Biochemist: The target is a bacterial nucleotidyltransferase substrate binding protein of the HI0074 family.

Target sequence: MELDFSSLQSAIAQLEKSLKFATSEMAQQDEELFDQLRNSVIQCFEFTYELSHKMLKRYLKETSASVDAAEFDSFADLIRTGNQHGLLRSDWSRWKVYRQARNDSSHTYDKSKAEAVYRLAPDFLEEAAYLFQQLSSKC

Starting minibinder: NEKKLTDKELKKLIKLIKELVKSGGSGETINKAINIMMNAPEDGEPFEEAKKKIEELIKERKKKQ

Structure prediction before any mutation:
């Protein structure tokens, strides 16, 4: 298997770094600064989510006995298959939450949605890191 | 990851971002500065180059005041 997951690794590192900035003491004491740094976390979450989804789908297509790409067009089927292969840390119910957060990440002008996405970012960081380690170990 | 900024260096860059926000930098300018800080370890000279680039953005903002 010669799949390259380095873009996902870079995105995970960026998400982790953005969270360090937003949780810094200086950001926590300055709402205007925090708002800007939170937007960076949300951007990194969005990018990491898209790459996680892309790399999971690519891996399963490349290693599946079935070559029917339509099997992974459904988000539910993709996540179920990912779990069956031991690639995902969380179940379908949690991934639905991450999917909703991804959809909400395009509406950061809404502070309640931005805050909700921000609150999920640390959990998704762990999810993406787990996925990367599983993909790396199997290739 | 091989050339990660230290916590002390990160605090200094965050302080520069705070200065840019305080001076009324545009959302675009602030986002550019944050991206410079985010990409510093991968640019090979992480702290000093990031610092210079962000300081230039602050200087440009102050000229327009």
């Amino acid at each position: 298997m010669e799949l390259d997951f380095s873009s996902l690794q870079s995105a995970i590192a960026q998400l982790e770094k953005s969270l360090k900035f937003a949780t810094s003491e200086m950001a926590q004491q300055d709402e205007e600064l925090f708002d800007q740094l939170r937007n960076s976390v949300i951007q990194c979450f969005e990018f990491t989510y898209e790459l996680s989804h892309k790399m999971l789908k690519r891996y399963l297509k490349e290693t599946s006995a079935s070559v029917d790409a339509a099997e992974f067009d459904s988000f539910a089927d993709l996540i179920r298959t990912g779990n069956q292969h031991g690639l995902l840390r969380s179940d379908w119910s949690r991934w639905k939450v991450y999917r909703q957060a991804r959809n909400d990440s395009s509406h950061t002008y809404d502070k309640s949605k931005a805050e909700a996405v921000y609150r999920l970012a640390p959990d998704f960081l762990e999810e993406a890191a787990y996925l990367f380690q599983q993909l790396s170990s199997k290739c | 990851n091989e050339k990660k900024l230290t916590d002390k260096e990160l605090k200094k860059l965050i302080k520069l971002i705070k200065e840019l926000v305080k001076s009324g930098g545009s959302g675009e300018t602030i986002n550019k500065a944050i991206n410079i800080m985010m990409n510093a370890p991968e640019d090979g000279e992480p702290f000093e180059e990031a610092k210079k680039k962000i300081e230039e953005l602050i200087k440009e903002r102050k000229k327009k005041q």

Structural biologist: Every structure and every verdict on binding here comes from computation, not experiment.

Biochemist: What does M37Q do to the binder?

Structural biologist: It lowers predicted affinity. M37, in the binder's second helix, rests against the target's F21, and with glutamine there the complex cannot be modelled reliably. A polar amide is probably a poor neighbor for that aromatic ring.

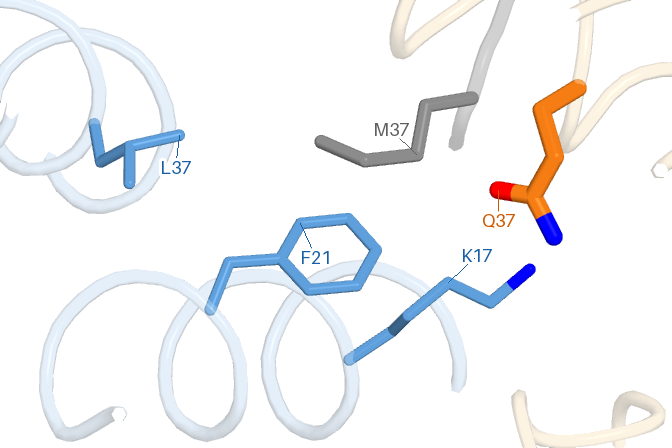
M37Q overlaid on the earlier pose near target K17, F21 and L37, with the old side chain gray, the new one orange and target residues blue. These views use one predicted model apiece and draw its polar contacts as dashes; the text counts only contacts that most of the models share.

Biochemist: How about L10I/I34F/M38Y?

Structural biologist: That mutant is predicted to destabilize the complex, and its placement is uncertain. Originally, binder L10 meets target F21, I34 meets target Q36 and L37, and M38 lies across target Q14, K17, S18 and F21. The new rings may crowd that surface, but no swap can be singled out.

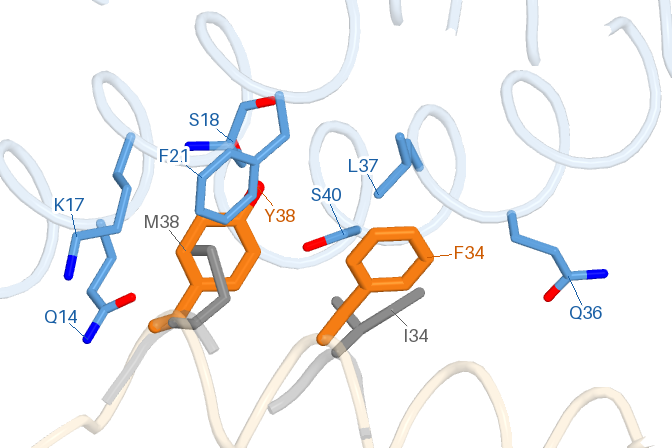
M38Y and I34F overlaid on the earlier pose, near target K17, F21, Q36 and L37.

Biochemist: And N1F/K18F/N31T?

Structural biologist: Predicted affinity is far lower, with no dependable binding mode. Binder N1 and N31 make little contact to begin with, but K18, in the first helix, lies along target M26 and L33 and forms a salt bridge with D30. Phenylalanine cannot pair with that charge, which may be part of the cost.

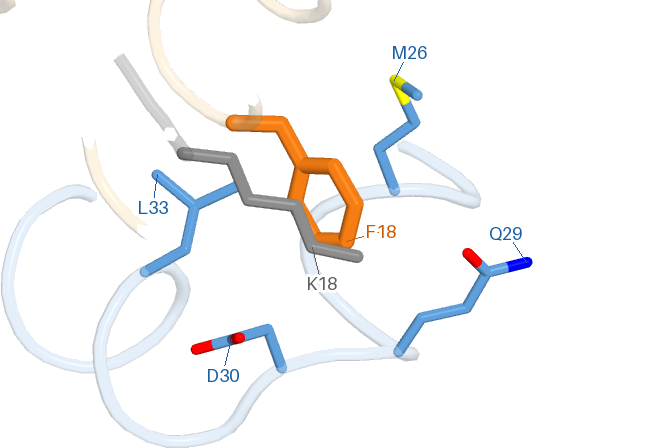
K18F beside target M26, D30 and L33.

Biochemist: What about E42L, in the loop after the second helix?

Structural biologist: Predicted affinity is essentially unchanged, so the starting design remains the current lead. The glutamate only grazes target S10 and Q14, and leucine is just as distant from Q14 and K17.

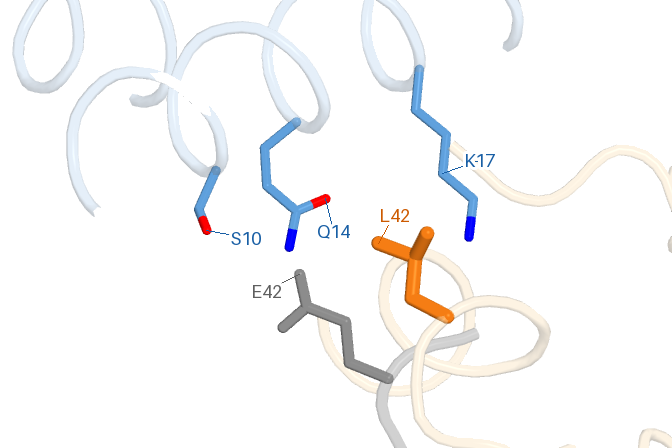
E42L near target S10, Q14 and K17.

Biochemist: How does L10W/K15M/I30L fare?

Structural biologist: It is predicted to destabilize the complex. In the current lead, these positions touch target F21, M26 and Q36, respectively. The mutant has no trustworthy placement, so although tryptophan's bulk is a suspect, the cause stays open.

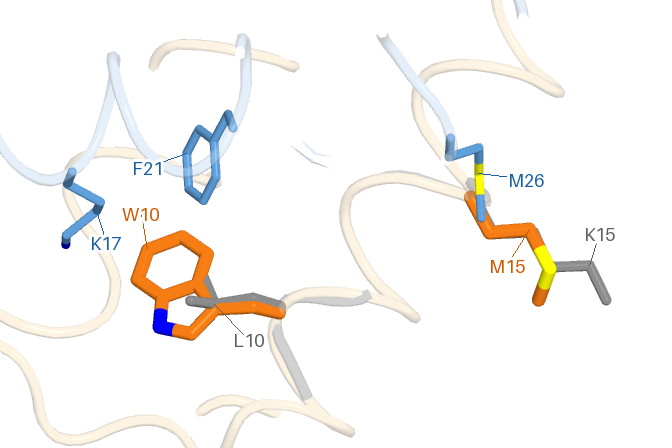
L10W and K15M overlaid on the earlier pose, near target K17, F21 and M26.

Biochemist: What happens with E42H?

Structural biologist: Predicted affinity is higher, and this becomes the current lead. Histidine only brushes target Q14 and K17, so its own contacts don't explain the gain. Elsewhere, binder L10 reaches target K20, and the backbone of binder A40 hydrogen bonds to target K17. Simply removing the charge seems insufficient, since leucine does that too.

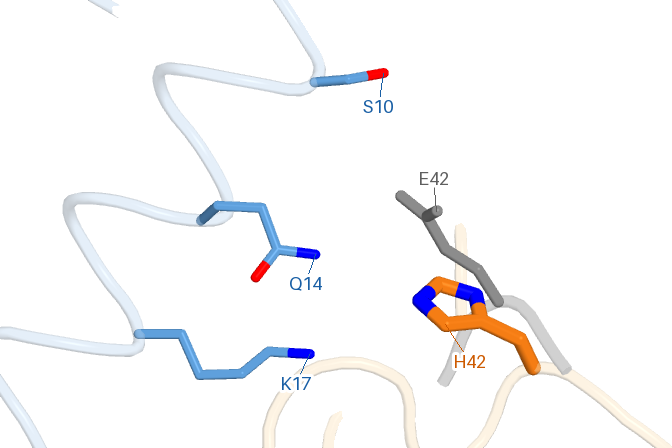
E42H near target S10, Q14 and K17.

Biochemist: Building on that, I14Q/I30V/A40I?

Structural biologist: Together they are predicted to destabilize the complex greatly, leaving the binder's position unresolved. In the current lead, I14 sits against target F21 and M26, I30 touches target Q36, and A40 makes that backbone bond. Putting an amide on the hydrophobic patch could be costly, though it isn't isolated here.

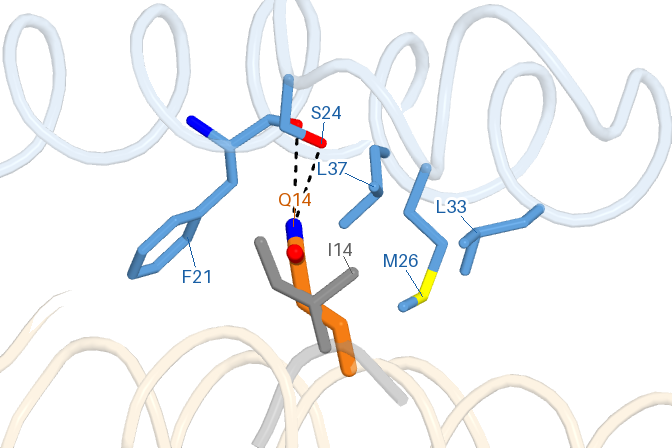
I14Q among target F21, M26, L33 and L37.

Biochemist: And I14H alone?

Structural biologist: Predicted affinity is lower, again without a reliable arrangement. Histidine, like glutamine, brings polar atoms to where isoleucine covers target F21 and M26. I infer that this position prefers a nonpolar side chain.

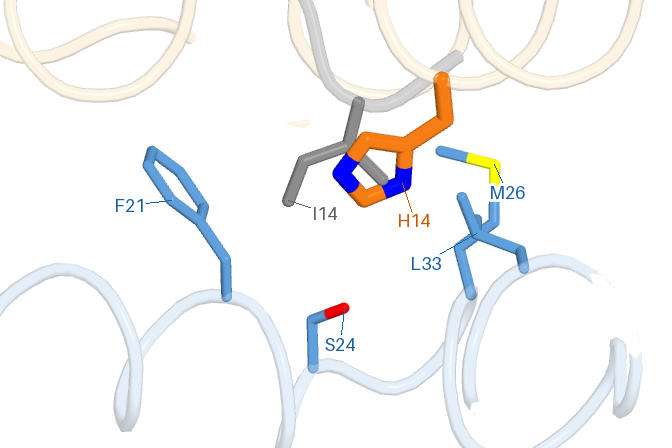
I14H beside target F21, M26 and L33.

Biochemist: What comes of K4V/K15F/M38Y?

Structural biologist: Much lower predicted affinity, and no convincing model of the complex. In the current lead, K4 skims target E16, K15 leans on target M26, and M38 fits beside target K17 and F21. Both mutants carrying M38Y lose ground, hinting that tyrosine is too bulky, but both include other swaps.

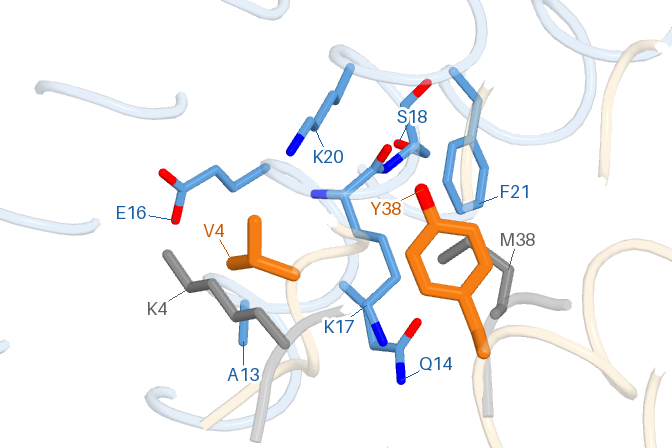
M38Y and K4V overlaid on the earlier pose, near target E16, K17 and F21.

Biochemist: What about D7E/I30V/M37L?

Structural biologist: The combination is predicted to destabilize the complex. Binder V30 still touches target Q36, and binder L37 still meets target F21, but E7 drops the salt bridge that D7 makes with target K20. Binder I17 also leaves target L33, and A40 loses its bond to target K17. A new hydrogen bond from binder N39 to target Q14 apparently doesn't compensate.

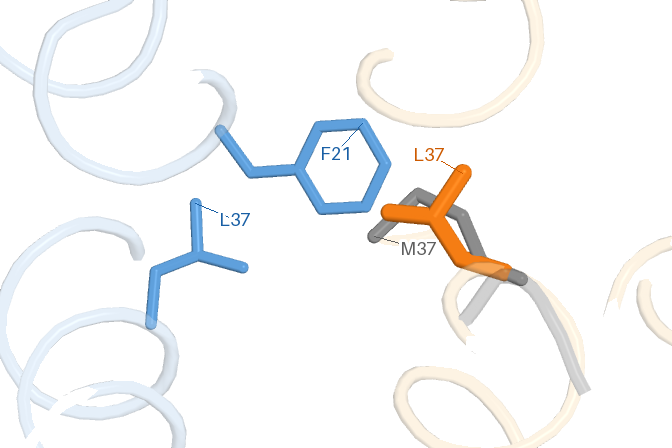
Binder M37L beside target F21 and L37.

Biochemist: And M37A?

Structural biologist: This one is predicted to stabilize the complex, and it takes over as the current lead. Alanine keeps the contact with target F21 and adds a backbone hydrogen bond to target K17. Binder L5 now lies against K17 too, and binder K4 forms a salt bridge with target E16, despite nearing the like-charged K20. Trimming methionine may let the binder settle differently while keeping the site nonpolar.

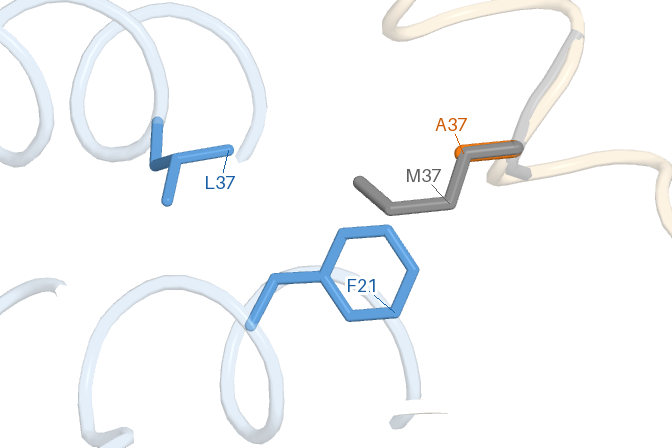
Binder M37A beside target F21 and L37.

Biochemist: From there, what does A37N do?

Structural biologist: Predicted affinity is far lower. Asparagine gives up both target F21 and the bond to K17, merely grazing Q14, and the binder shifts. Binder L13 and I17 find F21, and I17 trades target L33 for L37, while binder I34 loses target Q36. As with glutamine, an amide seems unwelcome here.

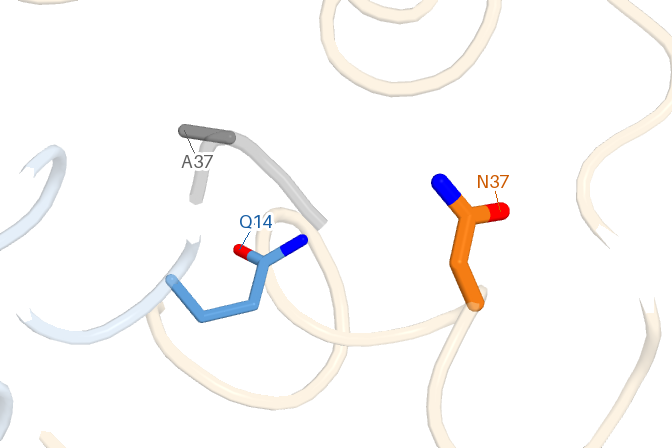
A37N near target Q14, with the old binder overlaid on the new pose.

Biochemist: How about I34Q?

Structural biologist: It is predicted to destabilize the complex. Isoleucine spans target Q36 and L37, whereas glutamine keeps only L37, and binder I17 loses target L33. Binder K22 gains salt bridges to target D30 and E32, but exposed charge pairs probably repay little of the lost packing.

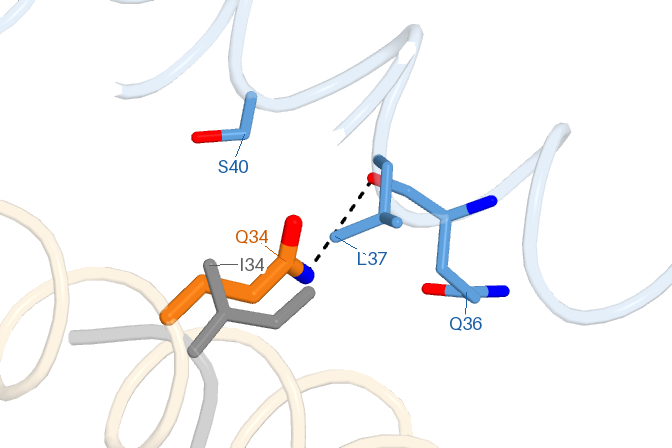
I34Q beside target Q36, L37 and S40.

Biochemist: What do you get for A37L/M38I/H42N?

Structural biologist: Higher predicted affinity, making this the current lead. Binder L37 keeps the backbone bond to target K17, though not the F21 contact. I38 covers target Q14, K17, S18 and F21 as methionine did, without its backbone bond. N42 hydrogen bonds to K17, where histidine had no lasting contact. Binder L13 and I17 also close onto F21, and I17 reaches target L37. No single swap can take the credit.

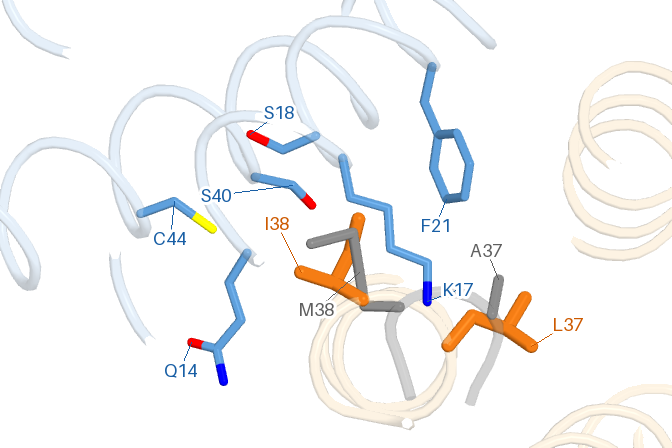
M38I and A37L near target Q14, K17, S18 and F21.

Biochemist: Then L37S on the binder?

Structural biologist: Predicted affinity is lower. Serine touches target F21 but loses the backbone bond to K17. Binder K4, L5 and I17 let go of target E16, K17 and L33, respectively, although binder K22 gains target D30 and N39 gains Q14. Given alanine's showing, polarity is a likelier problem than small size.

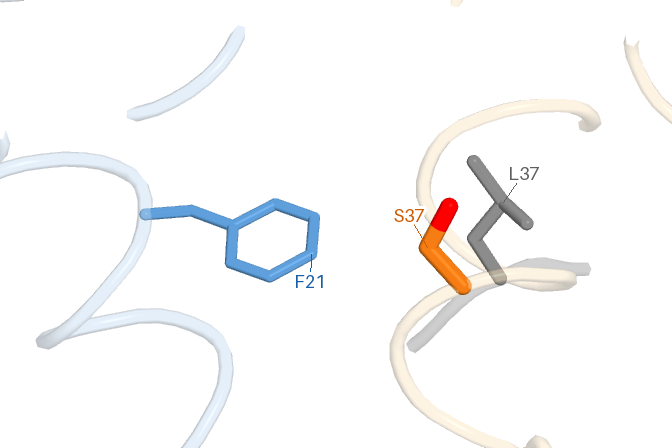
Binder L37S beside target F21.

Biochemist: What about N31Q, in the second helix?

Structural biologist: It leaves predicted affinity about level, and the current lead stands. Asparagine hydrogen bonds to target Q43, and the longer glutamine also reaches S40 and both the side chain and backbone of Q36. Those bonds may simply replace ones to water.

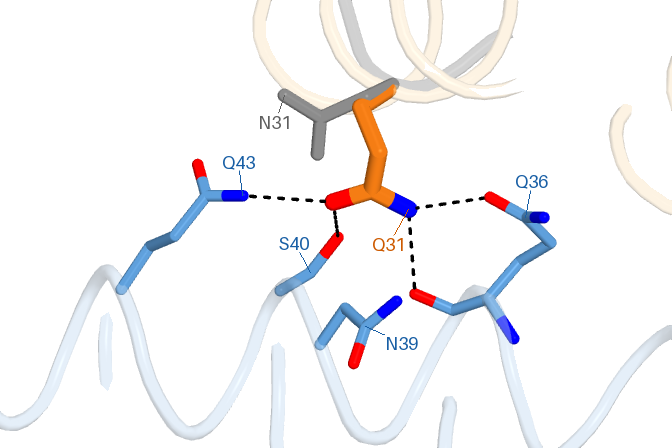
N31Q among target Q36, S40 and Q43.

Biochemist: And V21S/I38V/P41R?

Structural biologist: That mutant is predicted to destabilize the complex severely, and it binds in a different orientation. Binder V21 touches target E32 and Q36, whereas serine keeps only Q36, adding a hydrogen bond. V38 retains just F21 of isoleucine's partners, and position 41 goes from skimming target K17 to skimming M26. With the whole binder moved, the blame can't be divided.

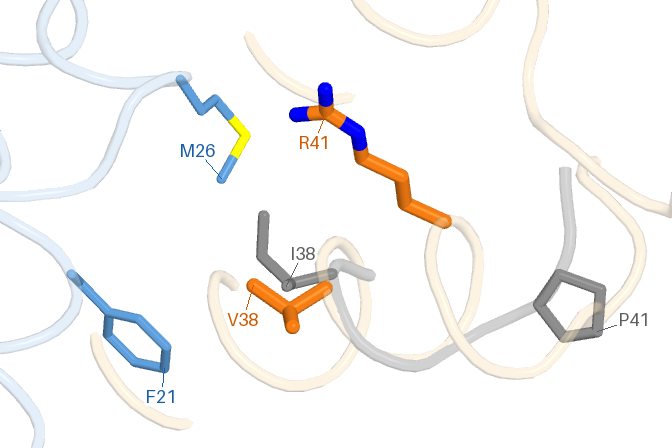
I38V and P41R near target F21 and M26, with the old binder overlaid on the new pose.

Biochemist: How does N35Q/L37I/A40I do?

Structural biologist: Predicted affinity is much lower. Binder Q35 preserves the hydrogen bond to target Q43, and I40 preserves the backbone bond to target K17. I37, however, exchanges its K17 bond for contact with F21, and binder K4, L5 and L13 lose target E16, K17 and F21, respectively. Isoleucine's branching near the backbone might disturb the fit, but neither isoleucine is tested alone.

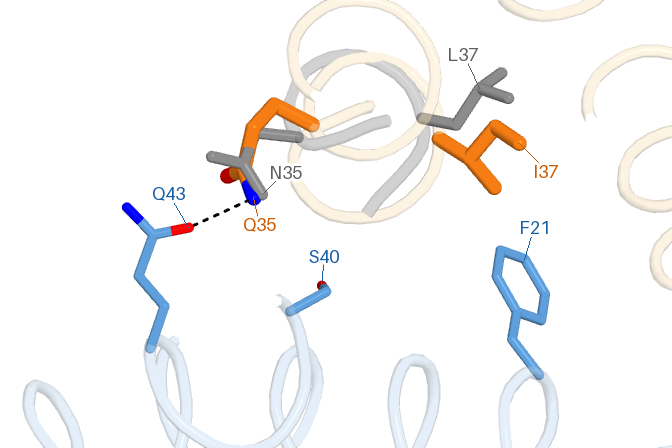
N35Q and binder L37I near target F21, S40 and Q43.

Biochemist: Which design comes out best overall?

Structural biologist: The one reached through E42H, M37A and then A37L/M38I/H42N, which amounts to M37L/M38I/E42N from the start. Its predicted affinity is far higher than the starting design's, and its interface is modelled with confidence.

Final sequence: NEKKLTDKELKKLIKLIKELVKSGGSGETINKAINILINAPNDGEPFEEAKKKIEELIKERKKKQ

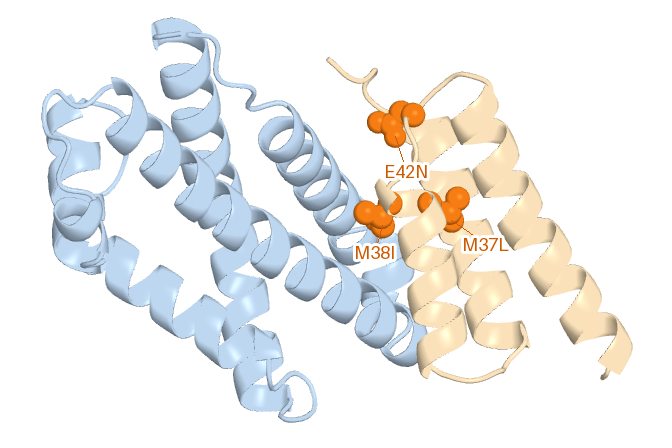
The final complex, with the target pale blue, the binder pale orange and side chains that differ from the start as orange spheres.

Biochemist: So what does this target want from a binder?

Structural biologist: The predictions favor aliphatic side chains over the target's F21, M26, L33 and L37, supplied by binder L10, L13, I14, I17, I34 and I38. Binder V21 and I30 extend that cover to target Q36. Binder position 37 does best as alanine or, alongside I38 and N42, as leucine.

Around this core, the favored design holds target K17 through N42 and the backbones of residues 37 and 40. It pairs binder K4 and K18 with target E16 and D30, and offers the amides of N31 and N35 to target Q43, although most of these contacts are never tested singly.

The predictions disfavor polar side chains at binder positions 14, 34 and 37. Aromatic swaps at 10, 15, 18, 34 and 38 also look unpromising, though they appear only in combinations. Extra hydrogen bonds or salt bridges at the rim bring no predicted gain when they come at the expense of hydrophobic packing.